Researcher: The target is an acyl dehydratase from Pseudomonadota: MIDKKWIGHELAATTMTLERGRLCAFARTIGETDPLYTDLAAAQGAGFCDVLVPPTFLFGAELDAGTVDSMLADLEIPIEKILHGEQHFTYHKPVCAGETVTVKSRIADIFDKKNGALEFLVKTSQVHNDKNELVAELRTVLVVRN

The starting minibinder is: GWAAAALFRKEDGDKTKYYMASIIDDGDDDDDRLQVFEVRIEDNDDGNETFVAIFPLDDDDDVEDLSPEELQRARDAAEALFDLLR

This is the structural model for those sequences.
């Protein structure tokens, strides 16, 4: 059973500078063809400073810093027991290439079902840009199968 | 490690459906660790949209709405993101 003392624990904040080349490569890999994500001139013509960041790339920013792996290690959760149970993304503002984002996460809840056969770890994250504006919020539910 | 999820679109008649993929690599069992989610879009009271993906935990998993080609694209996208994170 995961110790409920971890509820409210803040993970280490992470930062990432969003480089156009990586974003365009990611967009092509996920099959995103909208020029706002892939063509600088099209994005600028639409009023953005650079190509847009695809929505799920911000999840990668958190993982790039190793924060989720560190959390699992701290909680003594074997990765083999983990299932990705839920993912929520709320987007407030577009993010463009060239911006740096900061991701701040916390353990929001820990609970079980089926007498501990399934444990649930809820992580929430807030993503801010260089101007400290909230651009996205994430909620991740991991399921531990015992 | 855990790979980040990828979001992609599929046109289905008059509707556009969204899917995301997640890969968990525990060293020995890559194919059993791919999860593909249908994504719903929920409107919030403040005018924002929330993308919501929930993996059904019951016996009736119906992730078979995708063609083999779409499933392969989902796997490729999630693995590409995993490679970018290394």
């Amino acid at each position: 059973m995961i110790d409920k003392k971890w509820i409210g624990h803040e993970l280490a904040a992470t930062t990432m500078t969003l480089e156009r080349g990586r974003l365009c490569a990611f967009a092509r890999t996920i099959g995103e063809t909208d020029p706002l994500y892939t063509d600088l001139a099209a994005a600028q013509g639409a009023g953005f400073c650079d190509v847009l960041v695809p929505p799920t790339f911000l999840f990668g920013a958190e993982l790039d810093a190793g924060t989720v792996d560190s959390m699992l290690a701290d909680l003594e959760i074997p990765i083999e027991k983990i299932l990705h149970g839920e993912q929520h993304f709320t987007y407030h503002k577009p993010v463009c290439a060239g911006e740096t984002v900061t991701v701040k996460s916390r353990i929001a809840d820990i609970f079980d079902k089926k007498n501990g056969a399934l444990e649930f770890l809820v992580k929430t994250s807030q993503v801010h840009n260089d101007k400290n504006e909230l651009v996205a919020e994430l909620r991740t539910v991991l399921v531990v199968r015992n | 490690g855990w790979a980040a999820a990828a979001l992609f679109r599929k046109e289905d008649g008059d509707k556009t459906k969204y899917y995301m993929a997640s890969i968990i690599d525990d060293g020995d069992d890559d194919d059993d660790r791919l999860q593909v989610f249908e994504v719903r879009i929920e409107d919030n009271d403040d005018g924002n949209e929330t993308f919501v993906a929930i993996f059904p935990l019951d016996d009736d998993d119906d992730v078979e709405d995708l063609s083999p080609e779409e499933l392969q694209r989902a796997r490729d996208a999630a693995e590409a993101l995993f490679d970018l994170l290394r």

Modeller: All structures and binding outcomes here are computed predictions, and none has been measured.

Researcher: If the binder carried A6->S, L7->D and I24->V, would it lose grip on the target?

Modeller: Yes, its predicted grip loosens, so the starting design remains the parent. S6 gains hydrogen bonding to target T56, but D7 loses leucine's packing against target P55 and T56 and its backbone hydrogen bond. The shorter V24 keeps target I79 but loses I82 and L83. The lost nonpolar contact probably outweighs the polar gain.

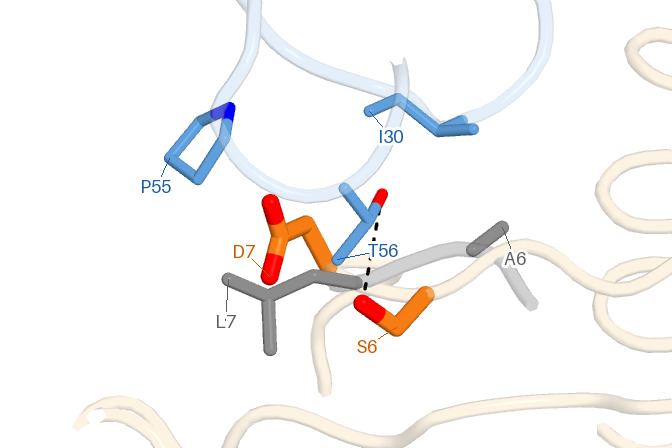
L7->D and A6->S beside target I30, P55 and T56, with old side chains gray, new ones orange and target residues blue. These views use one predicted model apiece and draw its polar contacts as dashes; a bond that most other predictions lack is treated as absent in the text.

Researcher: Explain what A5->Q, L7->Y and R9->Q do to binding.

Modeller: They impair predicted binding, and the parent stays. Q5 reaches target F59 and hydrogen-bonds to H84. However, Y7 lacks the backbone bond to target T56 despite still lying against it, and neutral Q9 gives up the salt bridge to target E32. Binder L84 also loses target R22 and F26.

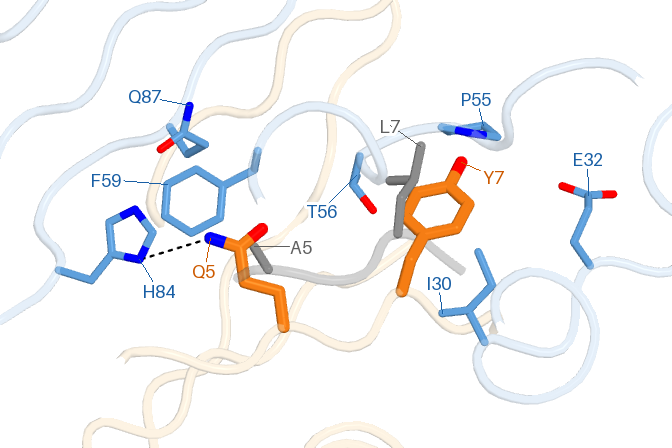
L7->Y and A5->Q with target I30, P55, T56, F59 and H84.

Researcher: Identify the impact of S22->P, N44->H and E49->L on binding strength.

Modeller: Computed strength falls sharply, and the candidate is dropped. In the parent, S22 hydrogen-bonds to target H84, while binder N44 and E49 are peripheral. The candidate cannot be placed reliably, so its contacts are unknown. Proline lacks a backbone NH and may disrupt the second strand, but that is an inference.

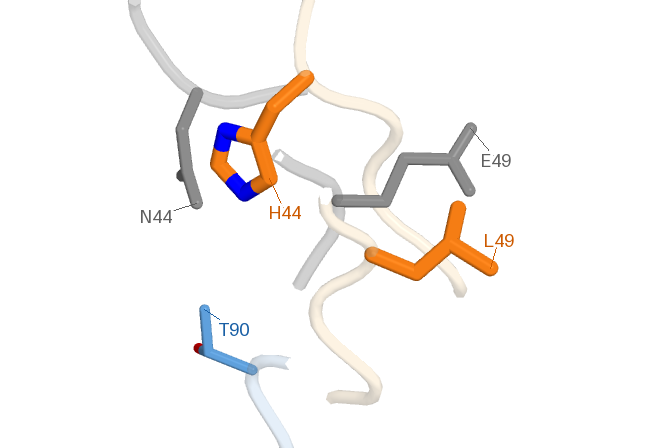
E49->L and N44->H near target T90.

Researcher: Would N48->Y, T50->I and A53->L cost the binder grip?

Modeller: Yes, its modelled grip loosens greatly, so none is kept. All sit on the fifth strand, where the parent's N48, T50 and A53 hydrogen-bond to target H92, T90 and Q87 respectively, the last through the backbone. Bulkier side chains may disturb this strand pairing, though there is no dependable pose to show it.

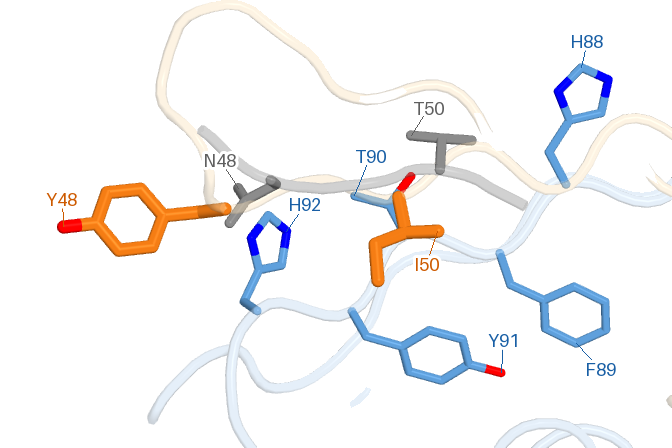
N48->Y and T50->I laid onto the parent's pose, beside target H88 through H92.

Researcher: What do G1->N, W2->D and V52->S do to binding?

Modeller: They leave predicted binding about unchanged, and the parent stays. N1 settles against target I79, and S52 adds a hydrogen bond to target H88, which valine only touched. D2 replaces a marginal tryptophan contact with a negative charge near target D69. Gains and costs may cancel.

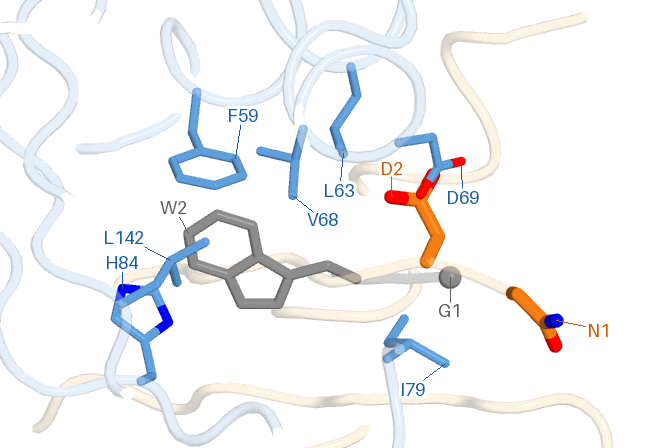
W2->D and G1->N with target L63, D69 and I79.

Researcher: How do A5->Y, S22->T and L81->V affect binding strength?

Modeller: Expected strength is essentially unaffected, so they are not adopted. Where alanine hardly reached the target, Y5 meets F59, H84, Q87 and F89. T22 loses serine's hydrogen bond to target H84, and V81, on the helix, trades target F57 for T29. Binder L7 also loses its backbone bond, so losses may offset the tyrosine's gains.

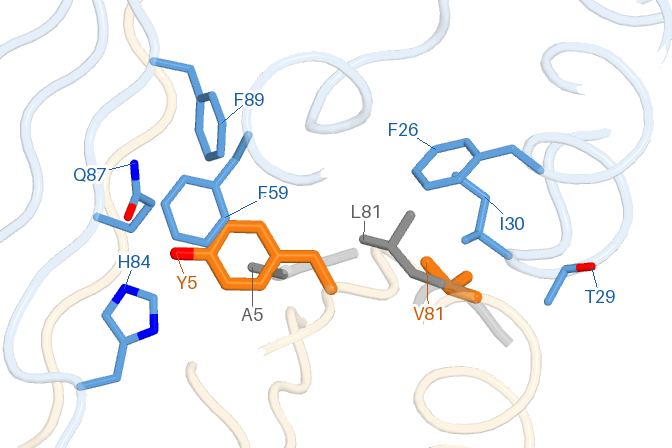
A5->Y and L81->V with target F26, T29, F59, H84, Q87 and F89.

Researcher: Would a candidate with A3->V, L7->M and L84->I lose grip?

Modeller: No, its predicted grip tightens greatly, and it becomes the parent. V3 reaches target V68, while M7 preserves leucine's contacts with target P55 and T56. On the helix, I84 keeps the backbone bond to target R22 and contact with F26, adding packing against R22 and A25. Binder R9 also gains a backbone bond to target I30. A closer nonpolar fit is plausible, but no single mutation can take the credit.

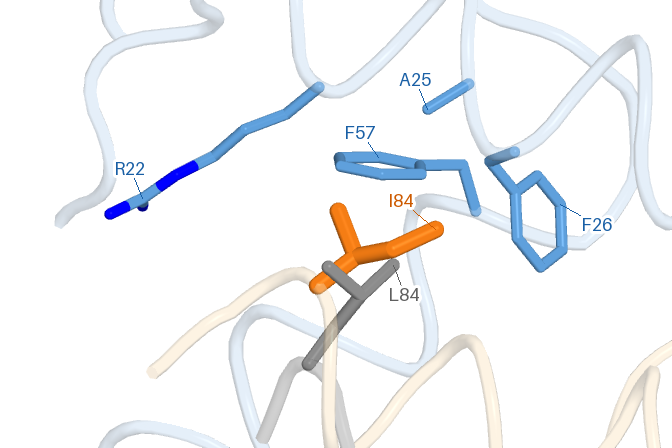
L84->I among target R22, A25, F26 and F57.

Researcher: Explain the effect of A4->K, R9->K and E49->D.

Modeller: They severely impair modelled binding and are discarded. K4 stays peripheral, and D49 retains the backbone bond to target Y91. K9 keeps the salt bridge to target E32 but loses the I30 backbone bond and G31 contact, and binder V3, L57 and L81 lose some packing. These changes only partly explain so large a drop.

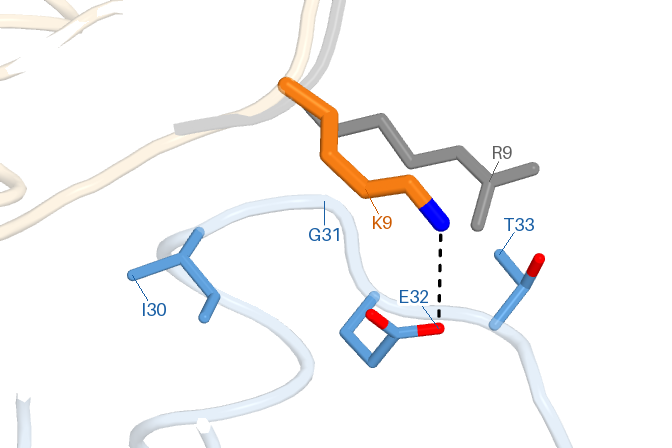
R9->K beside target I30 through T33.

Researcher: Identify the impact of F51->V, F55->Y and I84->A.

Modeller: Predicted binding strength decreases, so the parent stands. V51 and Y55 shift their packing but keep their backbone bonds to target F89 and G85. A84 touches target F57 while surrendering R22, A25 and F26, suggesting that alanine is too small for that helical surface.

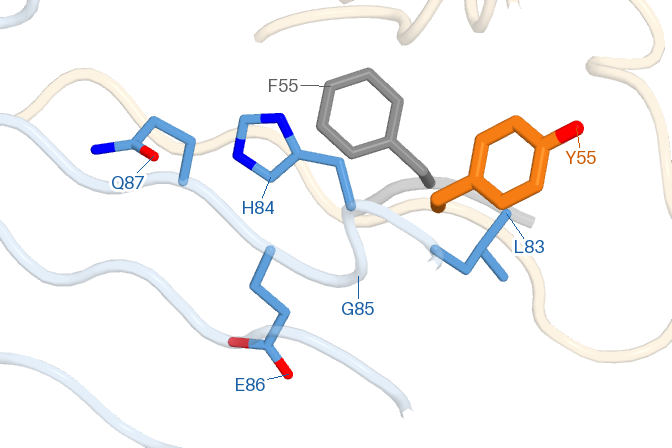
F55->Y alongside target L83 through Q87.

Researcher: With Q35->N, A80->F and L85->D, would the binder lose grip?

Modeller: Yes, its computed grip loosens, and they are set aside. The shorter N35 loses glutamine's hydrogen bond to the target's H84 backbone. F80 swaps target T29 for A25 and F26. D85 abandons leucine's packing with target M16, F57 and G60 and sits against D64, where like charges probably repel.

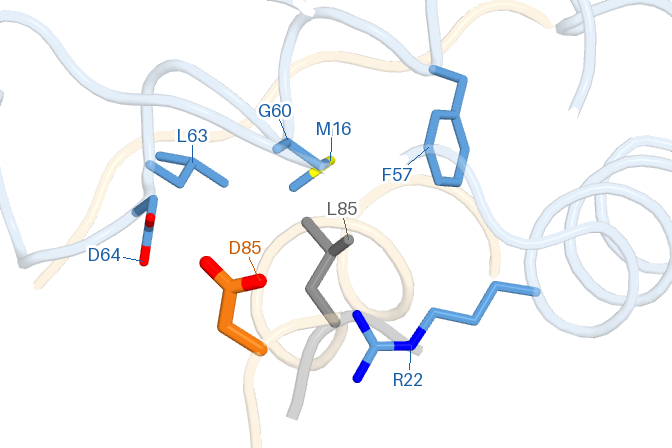
L85->D with target M16, F57, G60 and D64.

Researcher: What do A5->V, N48->I and V52->S do to binding?

Modeller: They enhance predicted binding, and this candidate becomes the parent. Alanine touched only target F59, whereas V5 also reaches H84, Q87 and F89, a largely aromatic patch suited to a nonpolar side chain. I48 stays against target H92 without asparagine's hydrogen bond, and S52 gains one to target H88. That serine also appeared in an earlier neutral candidate, so its own contribution is uncertain.

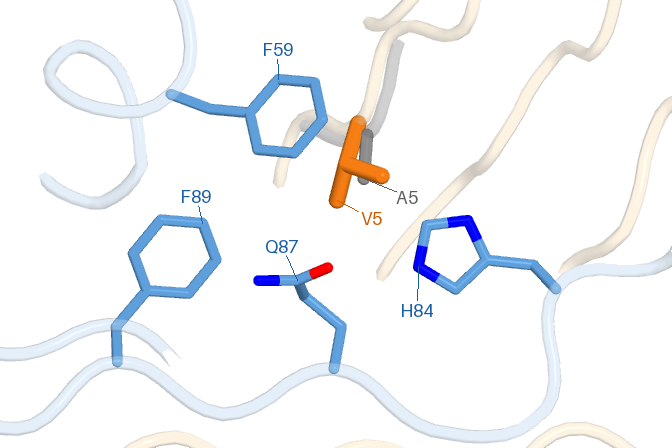
A5->V among target F59, H84, Q87 and F89.

Researcher: What is the impact of A6->N, R33->F and T50->K on binding strength?

Modeller: Modelled strength decreases steeply, so none carries forward. N6 adds contact with target I30, but F33, now against target L83, cannot replace arginine's hydrogen bonds to the I79 and I82 backbone. K50 loses threonine's bond to target T90. Those polar links may matter more than removing a like charge near target R145.

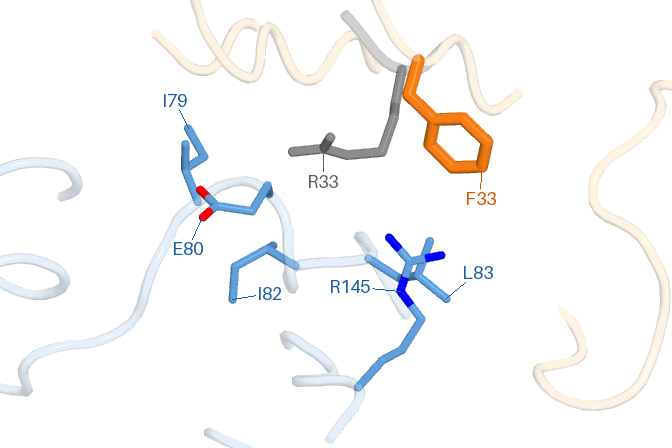
R33->F with target I79, E80, I82, L83 and R145.

Researcher: Would R9->T, I84->M and L85->N loosen the grip?

Modeller: No, the predicted grip stays about the same, and the parent is retained. T9 loses the salt bridge to target E32, but keeps the I30 backbone pairing and adds hydrogen bonds to the I30 and G31 backbone, perhaps compensating. M84 covers target R22, A25 and F26 without isoleucine's backbone bond. N85 exchanges contact with target G60 for a hydrogen bond to D64.

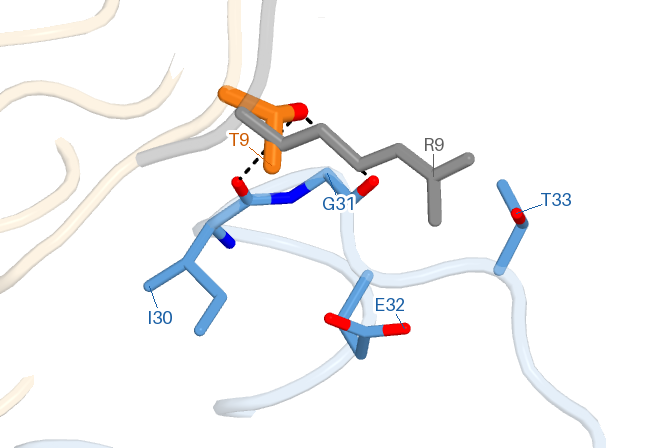
R9->T beside target I30, G31 and E32.

Researcher: Explain what I54->K, F55->L and I84->Y do.

Modeller: They strongly impair expected binding and are dropped. K54 still touches target E86. L55 keeps its backbone bond to target G85 but trades H84 and E86 for L83, while binder L57 loses target L83 and V143. Y84 leaves target A25 and F26 for M16, E19 and F57, so its ring may not fit where isoleucine sat.

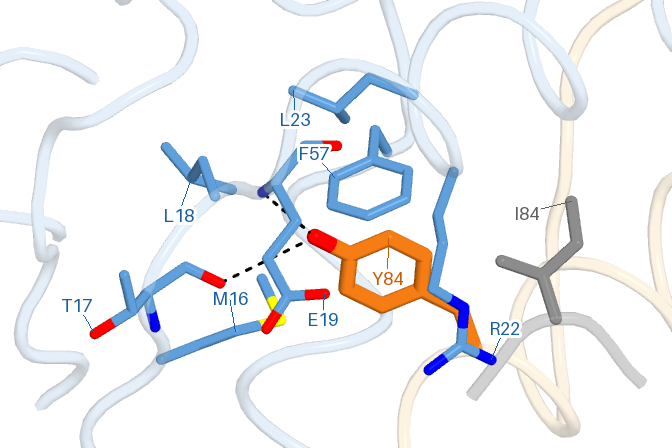
I84->Y with target M16, E19, R22 and F57.

Researcher: Identify the impact of A4->I, E49->N and F51->L.

Modeller: Computed binding strength decreases greatly, and the parent stays. I4 remains marginal, while N49 and L51 keep their backbone bonds to target Y91 and F89. Binder L81 loses target F59, but the contacts do not explain a fall this large.

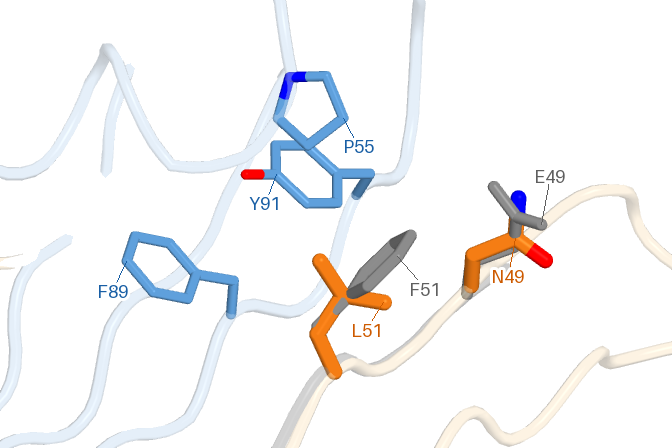
F51->L and E49->N near target P55, F89 and Y91.

Researcher: If R9->K, I24->L and I84->L were made, would the binder lose grip?

Modeller: Yes, its predicted grip loosens, so they are not kept. K9 only grazes the target's I30 to T33 loop, losing arginine's backbone bond and salt bridge. L24 keeps target I82 but loses I79 and L83, and L84 loses packing against target R22. Side-chain shape seems to matter even when charge or size is conserved.

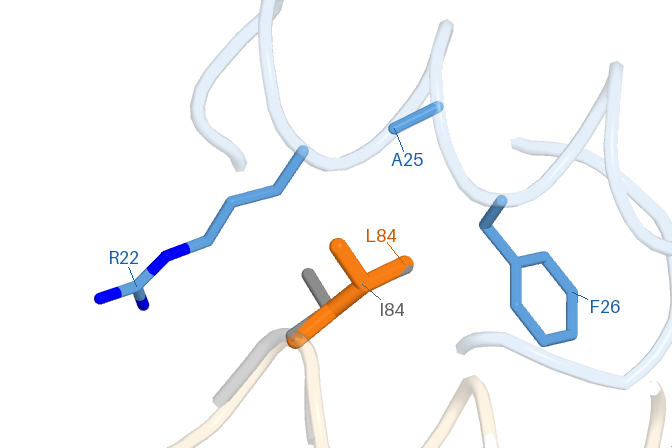
I84->L beside target R22, A25 and F26.

Researcher: Which design is best overall?

Modeller: The one carrying A3->V, A5->V, L7->M, N48->I, V52->S and L84->I, predicted to bind far better than the start, with a confidently modelled interface: GWVAVAMFRKEDGDKTKYYMASIIDDGDDDDDRLQVFEVRIEDNDDGIETFSAIFPLDDDDDVEDLSPEELQRARDAAEALFDILR

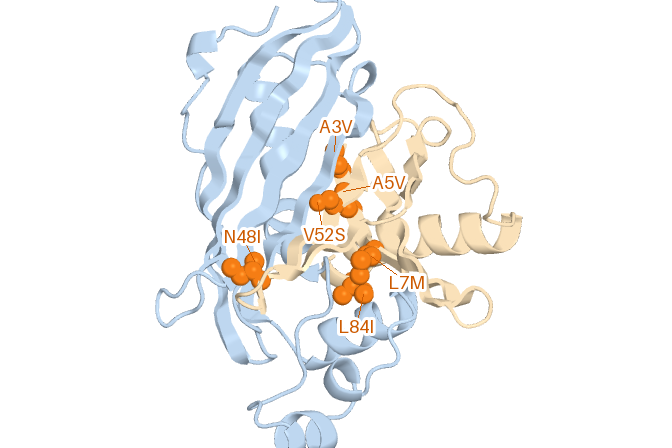
The final complex, with the target pale blue, the binder pale orange and side chains that differ from the start as orange spheres.

Researcher: What does this target want from a binder?

Modeller: The predictions favor backbone pairing of binder positions 49, 51, 53 and 55 with target Y91, F89, Q87 and G85. Polar side chains support it: binder T50 bonds to target T90, binder S52 to target H88, binder S22 and Q35 to target H84, and binder R33 to the target's I79 and I82 backbone. Position 9 does best holding the target's I30 backbone, as arginine or threonine can.

They also favor medium-sized nonpolar side chains: valine at 5 against target F59 and F89, methionine at 7 against target P55 and T56, isoleucine at 24 against target I79, I82 and L83, leucine at 81 against target F26 and F57, and isoleucine or methionine at 84 against target R22, A25 and F26.

They disfavor aspartate at 7 or 85, lysine at 9, proline at 22, phenylalanine at 33, alanine or tyrosine at 84, and the replacements tried for binder T50, F51 and F55. Because the mutations come in groups, each preference remains an inference.